Interviewer: The target is the MmyB-like transcription regulator ligand binding domain-containing protein from Actinomycetes.

Target sequence: MLILDAMTGSSAVVQNGRLDILAANRLGYARYSEIFAAPPANHARFVFLDPRAHDFYPDWQRAANDTAAILRAEAGGDPYDRALCNLVGELSTRSEDFRVRWAEHNVHQHRTGVKQFRHPVVGLLELSFEAMELTADSGLSPMAYSAEPASPSQESLELLASWAATVEREQDENGSVDAAFSLLDRPET

Starting binder: SKLSSSEEHSIFAILQFRILKEAIEEFRDDDGVSEEEIIKILLMILSMNPDELAEFARRFLSR

Structure prediction before any mutation:
């Protein structure tokens, strides 16, 4: 049995340690449509400063806890990151919810798990995620989100993919494997 | 009789992230590779379905 064709619906993003969303695939962009509509796309600013985050995260408390813990871990690693200091300062000034969580010093660094989202177009999504941090590019964290095959969330994710394709119908990538090798096999000029 | 979806996710994720790490390490050894190019290859690999990932892995290992 080949259920793996459903995995073409993975939502992928690349973040840095400050939780700026640097890039996303089509489904990742669609899942985070509200964040991208209000640049700069930063997950922590969305969670703590955007009132739509309370609708987008059914378990907003968990999202807030995780986000603060991630920023706390990042702050411990680089005291000269002015952008991070500025972000933490802004969040501390503008959000009591952030101030309280920041003061708790909780650390939660699991790179796998399950999260729930309420997307404005497709409704509830329960997605598994996988994340890693690149060792030589310590600021980059690729993440992939997917639904349990044959679940209501898989149907909703397929609907989201169809909606995203309608919005972005002009740029389909041909042969993504070939495109990846084009990047890898660059000859020196 | 189906394989557990949890088992398929785990196997696919392990392969996907292993290939991703190896490709980025090779990319990093090439001077002049920009952060933008690294981000592009990350997204391409993360977006592959299982058939595409298997083809990529086969070609990557035979280089």
């Amino acid at each position: 049995m080949l259920i793996l064709d459903a995995m073409t619906g993975s939502s992928a993003v690349v973040q840095n340690g400050r939780l700026d969303i640097l890039a996303a695939n089509r489904l990742g962009y669609a899942r985070y449509s509200e964040i991208f509509a209000a640049p700069p796309a930063n997950h922590a600013r969305f969670v703590f400063l955007d009132p739509r985050a309370h609708d987008f995260y059914p378990d907003w408390q968990r999202a807030a806890n995780d986000t603060a813990a991630i920023l706390r871990a990042e702050a411990g690693g680089d005291p000269y990151d002015r952008a991070l200091c500025n972000l933490v300062g802004e969040l501390s000034t503008r959000s009591e919810d952030f101030r309280v969580r920041w003061a708790e010093h909780n650390v939660h660094q699991h790179r796998t798990g399950v999260k729930q989202f309420r997307h404005p177009v497709v409704g509830l999504l329960e997605l598994s995620f996988e994340a890693m941090e690149l060792t030589a590019d310590s600021g980059l964290s690729p993440m992939a989100y997917s639904a349990e095959p044959a679940s209501p969330s898989q149907e909703s994710l397929e609907l989201l993919a169809s909606w995203a394709a309608t919005v972005e119908r002009e740029q389909d990538e041909n042969g993504s494997v070939d495109a990846a090798f084009s990047l890898l096999d660059r000859p020196e000029t | 009789s189906k394989l557990s979806s949890s088992e398929e996710h785990s196997i696919f994720a392990i392969l996907q992230f292993r290939i991703l790490k190896e490709a980025i390490e090779e990319f990093r050894d090439d001077d002049g590779v920009s952060e933008e190019e690294i981000i592009k290859i990350l997204l391409m690999i993360l977006s592959m379905n299982p058939d595409e990932l298997a083809e990529f892995a086969r070609r990557f290992l035979s280089r």

Designer: Every structure and outcome here comes from computational prediction rather than measurement.

Interviewer: How does the binder fare with p.Gln16Ser, p.Glu52Gln and p.Glu55Tyr?

Designer: It underperforms the starting design in silico. Both glutamates, in helix 3, originally rest against target Val177, while Gln16 grazes target Ala144. The variant has no reliable predicted placement, so the cause is unclear.

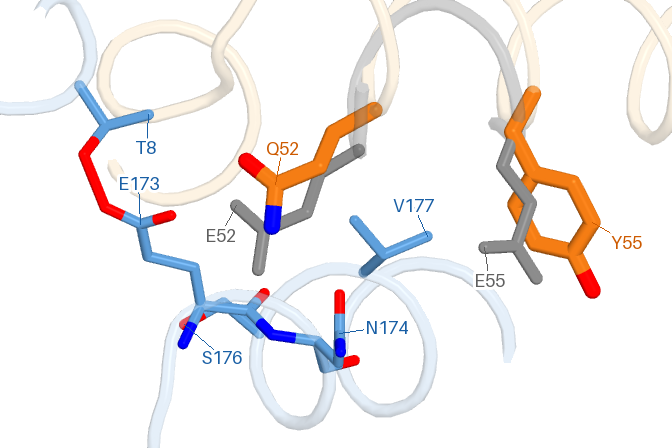
Binder edits p.Glu52Gln and p.Glu55Tyr near target Ser176 and Val177, with old side chains gray, new ones orange and target residues blue. In every panel, a dashed line is a polar contact in that particular model; a bond that most other predictions lack is treated as absent in the text.

Interviewer: What about p.Ser5Val, p.Ile39Val and p.Leu46Tyr?

Designer: This trial also underperforms. In the parent's helix 2, Ile39 meets target Val14 and Leu22, and Leu46 meets target Ala12 and Pro142. Ser5 lies against target Glu148 and Pro149. Tyrosine might crowd its site, but no dependable complex emerges to show that.

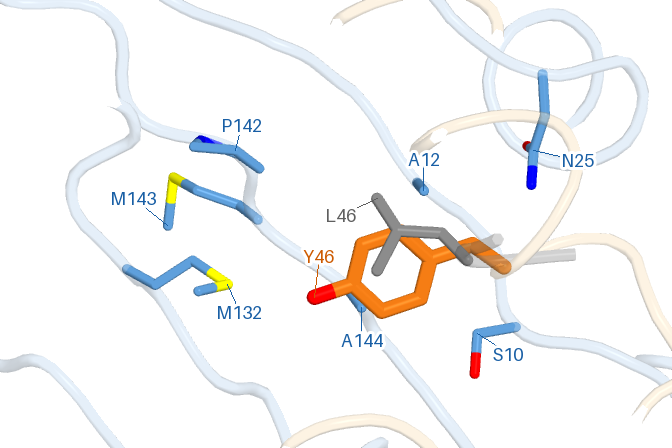
p.Leu46Tyr near target Ala12 and Pro142.

Interviewer: And p.Lys21Ser, p.Phe27Trp and p.Met44Leu?

Designer: They underperform, leaving the parent unchanged. Its Lys21 touches target Met132, while Phe27 and Met44 share target Leu183. The edits may disturb that nonpolar packing, though the variant's position is uncertain.

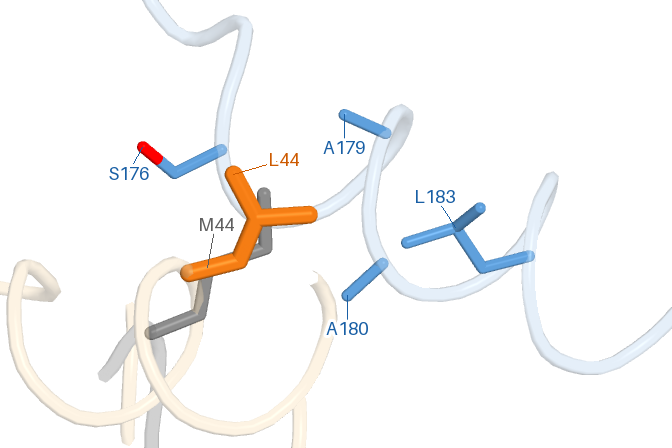
p.Met44Leu beside target Ala179, Ala180 and Leu183.

Interviewer: What happens with p.Glu8Arg, p.His9Gln and p.Ala13Ile in helix 1?

Designer: The combination outperforms in silico and becomes the parent. Gln9 keeps histidine's hydrogen bond to the target's Ala147 backbone and adds contact with Pro149. Ile13 meets target Glu130 as alanine does, and position 8 has no stable partner either way. The extra packing may help, but no edit is isolated.

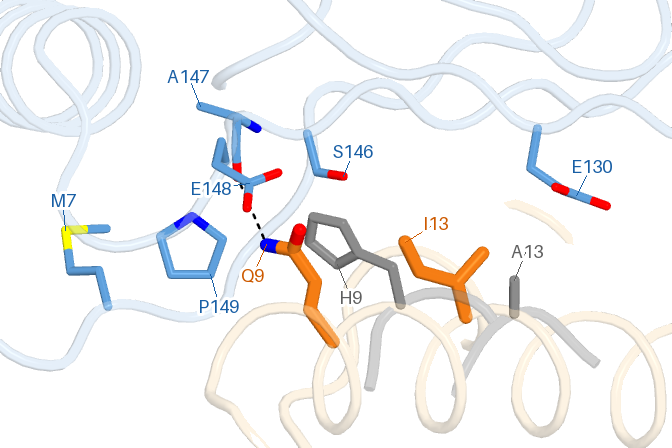
p.His9Gln and p.Ala13Ile with target Glu130, Ala147 and Pro149.

Interviewer: How about p.Val33Ile and p.Glu35Lys?

Designer: That pair underperforms by a wide margin. In the parent, loop residue Val33 brushes target Arg186, and Glu35 leans on target Leu140. The charge reversal could matter, but without a credible new arrangement the contacts cannot say.

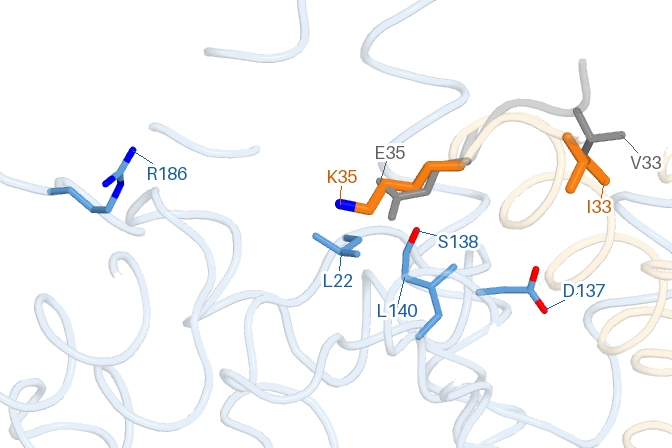
p.Glu35Lys and p.Val33Ile near target Leu140 and Arg186.

Interviewer: What do p.Phe17Tyr and p.Phe27Trp do?

Designer: They underperform. Phe17, in helix 1, spans target strand residues Glu130, Ala131, Met132, Pro142 and Ala144; tyrosine keeps only Met132. Trp27 retains target Leu184 but loses Leu183 and Arg186. Binder Gln9 also trades its bond to target Ala147 for one to Ser146. The larger rings seem to fit less well.

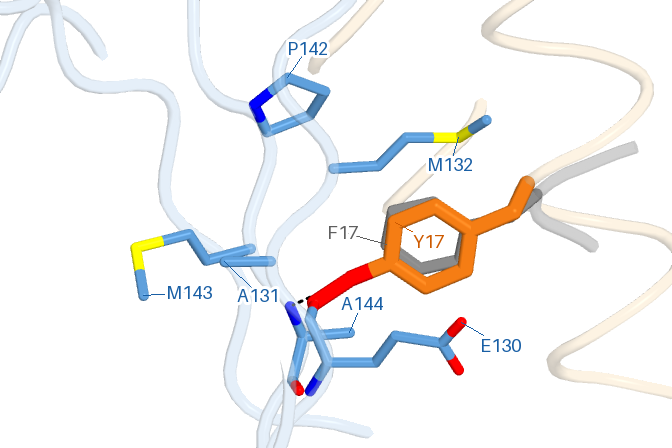
p.Phe17Tyr against target Glu130, Met132 and Pro142.

Interviewer: And p.Gln9Trp, p.Lys21Ile and p.Ile38Val?

Designer: This variant underperforms badly and cannot be placed with confidence. Tryptophan removes the amide suited to bonding with target Ala147, a possible cause. However, the parent's Lys21 contact with target Met132 and Ile38's faint touch on target Leu140 may change too.

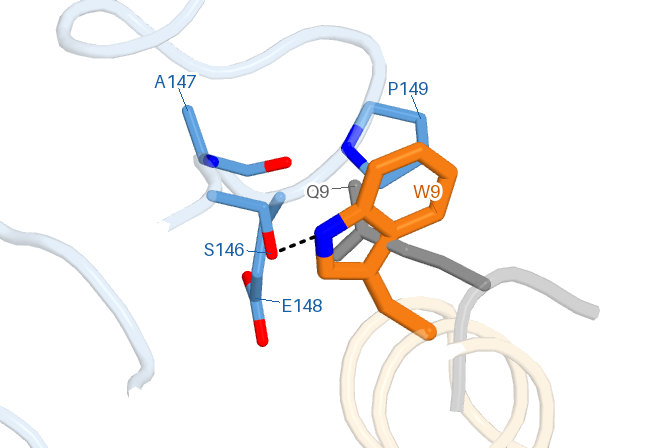
p.Gln9Trp near target Ala147 and Pro149.

Interviewer: What comes of p.Ser10Arg and p.Asp30Lys?

Designer: Together they outperform the parent, and both carry forward. Ser10 has no steady partner, whereas Arg10 forms a salt bridge with target Glu130. In the loop, Lys30 gives up aspartate's bridge to target Arg186 and hydrogen-bonds to the target's Leu184 backbone. Either new interaction could account for the gain.

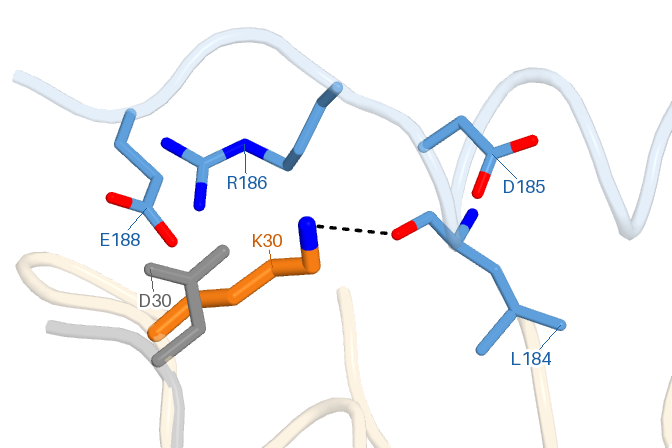
p.Asp30Lys beside target Leu184 and Arg186.

Interviewer: What about p.Arg28Leu, p.Asp31Glu and p.Phe56Trp?

Designer: They underperform heavily, and the binder shifts. Phe56 nestles among target helix residues Val177, Ala180, Phe181 and Leu184, but tryptophan holds none of them, perhaps because it is too bulky. Leu28 loses the salt bridge to target Asp137, and Glu31 a slight touch on target Thr189. Binder Phe27 and Lys30 also let go of target Leu184.

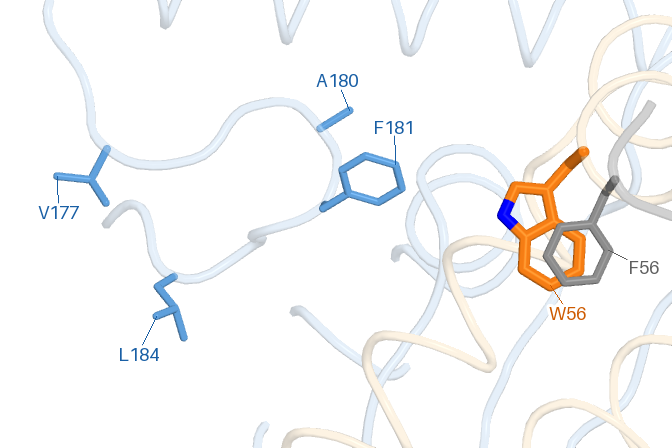
p.Phe56Trp with target Val177, Ala180, Phe181 and Leu184.

Interviewer: How do p.Gln9Lys, p.Arg10His and p.Glu52Asp compare?

Designer: The parent outperforms them in silico. Lys9 preserves glutamine's contacts, but His10 loses the bridge to target Glu130, and Asp52 loses a hydrogen bond to target Ser176. Both side chains are shorter, and histidine is mostly uncharged, which may explain those losses.

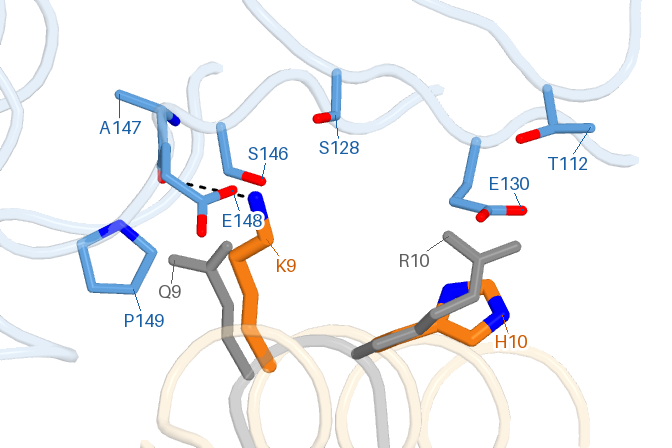
p.Gln9Lys and p.Arg10His near target Glu130, Ala147 and Pro149.

Interviewer: And p.Gln9Val, p.Glu35His and p.Ile39Thr?

Designer: This trial underperforms greatly. Val9 touches target Met7 and Pro149, but its side chain cannot hydrogen-bond to Ala147. His35 leaves target Leu140 for Ser138. Thr39 still meets target Val14 and Leu22, though its hydroxyl probably suits that greasy patch poorly.

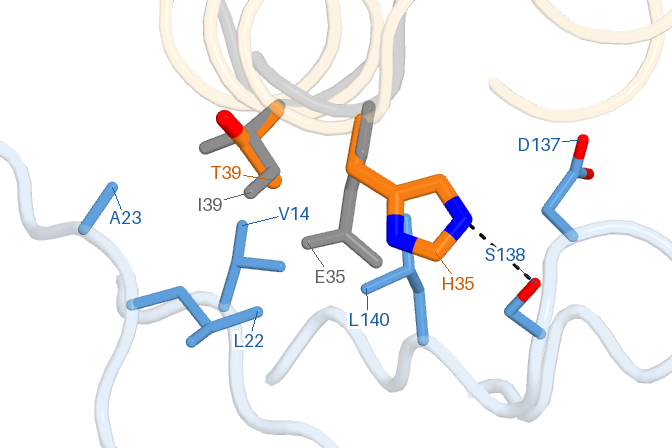
p.Ile39Thr and p.Glu35His with target Val14, Leu22, Ser138 and Leu140.

Interviewer: What follows from p.Phe17Leu, p.Glu35Lys and p.Phe56Tyr?

Designer: The design underperforms severely, with no trustworthy placement. It alters both well-packed phenylalanines and reverses the charge beside target Leu140, so the blame cannot be divided.

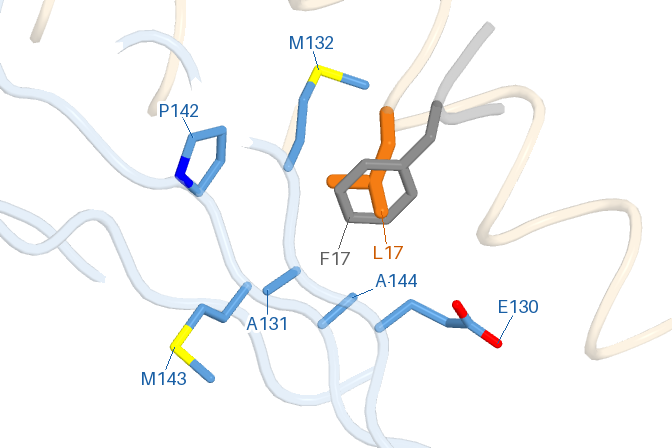
p.Phe17Leu near target Met132, Pro142 and Ala144.

Interviewer: What if p.Phe17Tyr comes with p.Arg28Gln?

Designer: It underperforms by a large margin. Tyr17 hydrogen-bonds to the target backbone at Glu130 and Ala144, yet loses packing against Ala131 and Pro142 through Ala144. Gln28 replaces the salt bridge to target Asp137 with a bond to its backbone. The new hydrogen bonds apparently fail to repay what is lost.

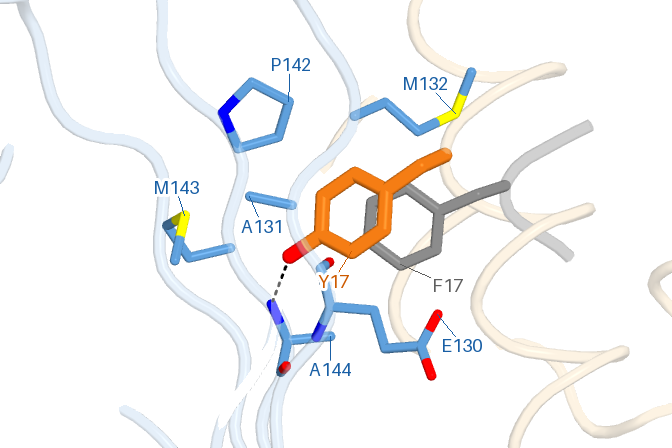
p.Phe17Tyr beside target Glu130, Met132 and Ala144.

Interviewer: How about p.Ala23Thr, p.Phe27Leu and p.Arg63Leu?

Designer: These outperform in silico, giving a new parent. At the binder's C-terminus, Leu63 gives up a salt bridge to target Asp185, keeps Phe181 and adds Leu184. Leu27 holds target Leu183 and Leu184 but drops Arg186, and position 23 still only skims Leu184. Better hydrophobic coverage may outweigh the lost salt bridges, which include those of binder Arg28 and Glu37.

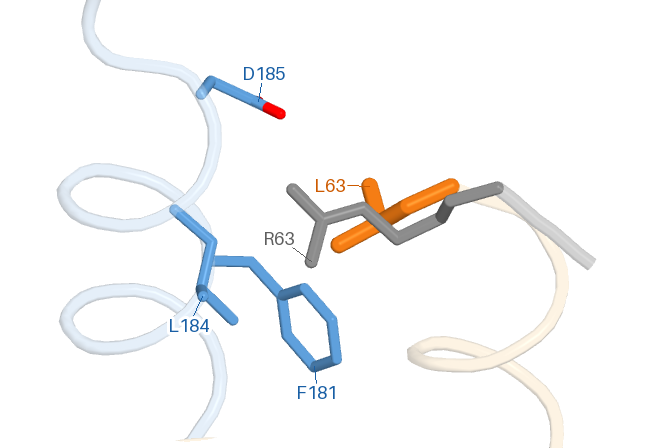
p.Arg63Leu with target Phe181, Leu184 and Asp185.

Interviewer: And p.Phe17Leu with p.Glu26Tyr?

Designer: The pair underperforms sharply. Leu17 keeps most of phenylalanine's partners but loses target Ala131. Tyr26 stays on target Leu184 and removes a negative charge near Glu188. Despite that apparent relief, the binder shifts, and Gln9 loses its bond to target Ala147. Either edit could be responsible.

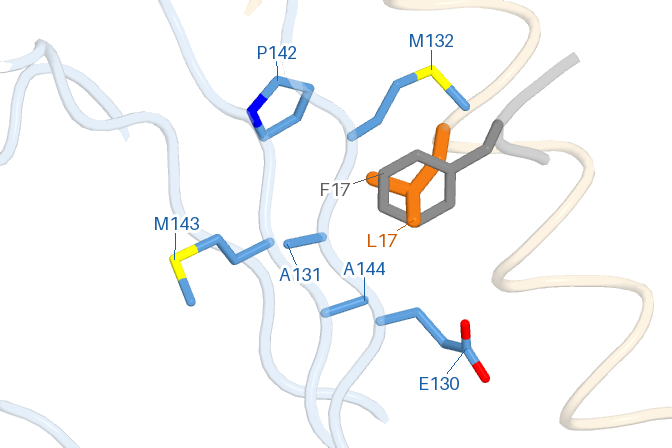
p.Phe17Leu against target Glu130, Ala131 and Met132.

Interviewer: Which design is best overall?

Designer: The one carrying p.Glu8Arg, p.His9Gln, p.Ser10Arg, p.Ala13Ile, p.Ala23Thr, p.Phe27Leu, p.Asp30Lys and p.Arg63Leu. It far outperforms the start in silico, with a confidently predicted interface.

Its sequence: SKLSSSERQRIFIILQFRILKETIEELRDKDGVSEEEIIKILLMILSMNPDELAEFARRFLSL

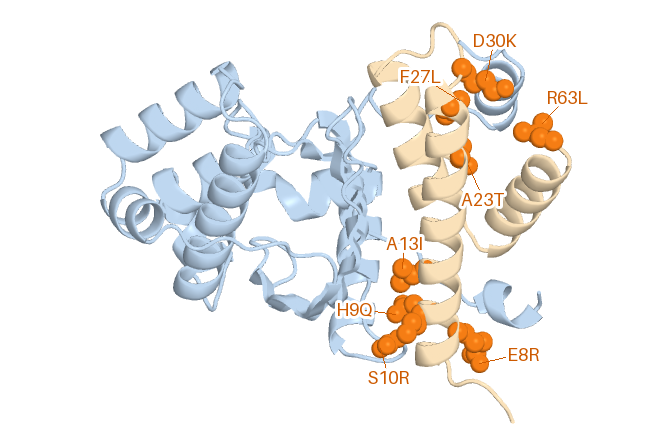
The final complex, with the target pale blue, the binder pale orange and side chains that differ from the start as orange spheres.

Interviewer: What does this target want from a binder?

Designer: The predictions favor hydrophobic coverage of two surfaces. The target's strands take binder Phe17, with aliphatic Ile39, Leu42, Leu43 and Leu46 from helix 2. The target's helix around Phe181 and Leu184 takes binder Leu27, Phe56, Phe60 and Leu63.

At the edges, they favor a hydrogen-bonding side chain such as glutamine at binder position 9, facing target Ala147. They also favor Arg10 together with Lys30, although Arg10's salt bridge is not among the final design's contacts.

They argue against replacing binder Phe17 or Phe56, putting tryptophan at 27 or a nonpolar residue at 9, shrinking Ile39, and substituting Lys21, Arg28 or Glu35. Each warning comes from combined edits, so each remains an inference.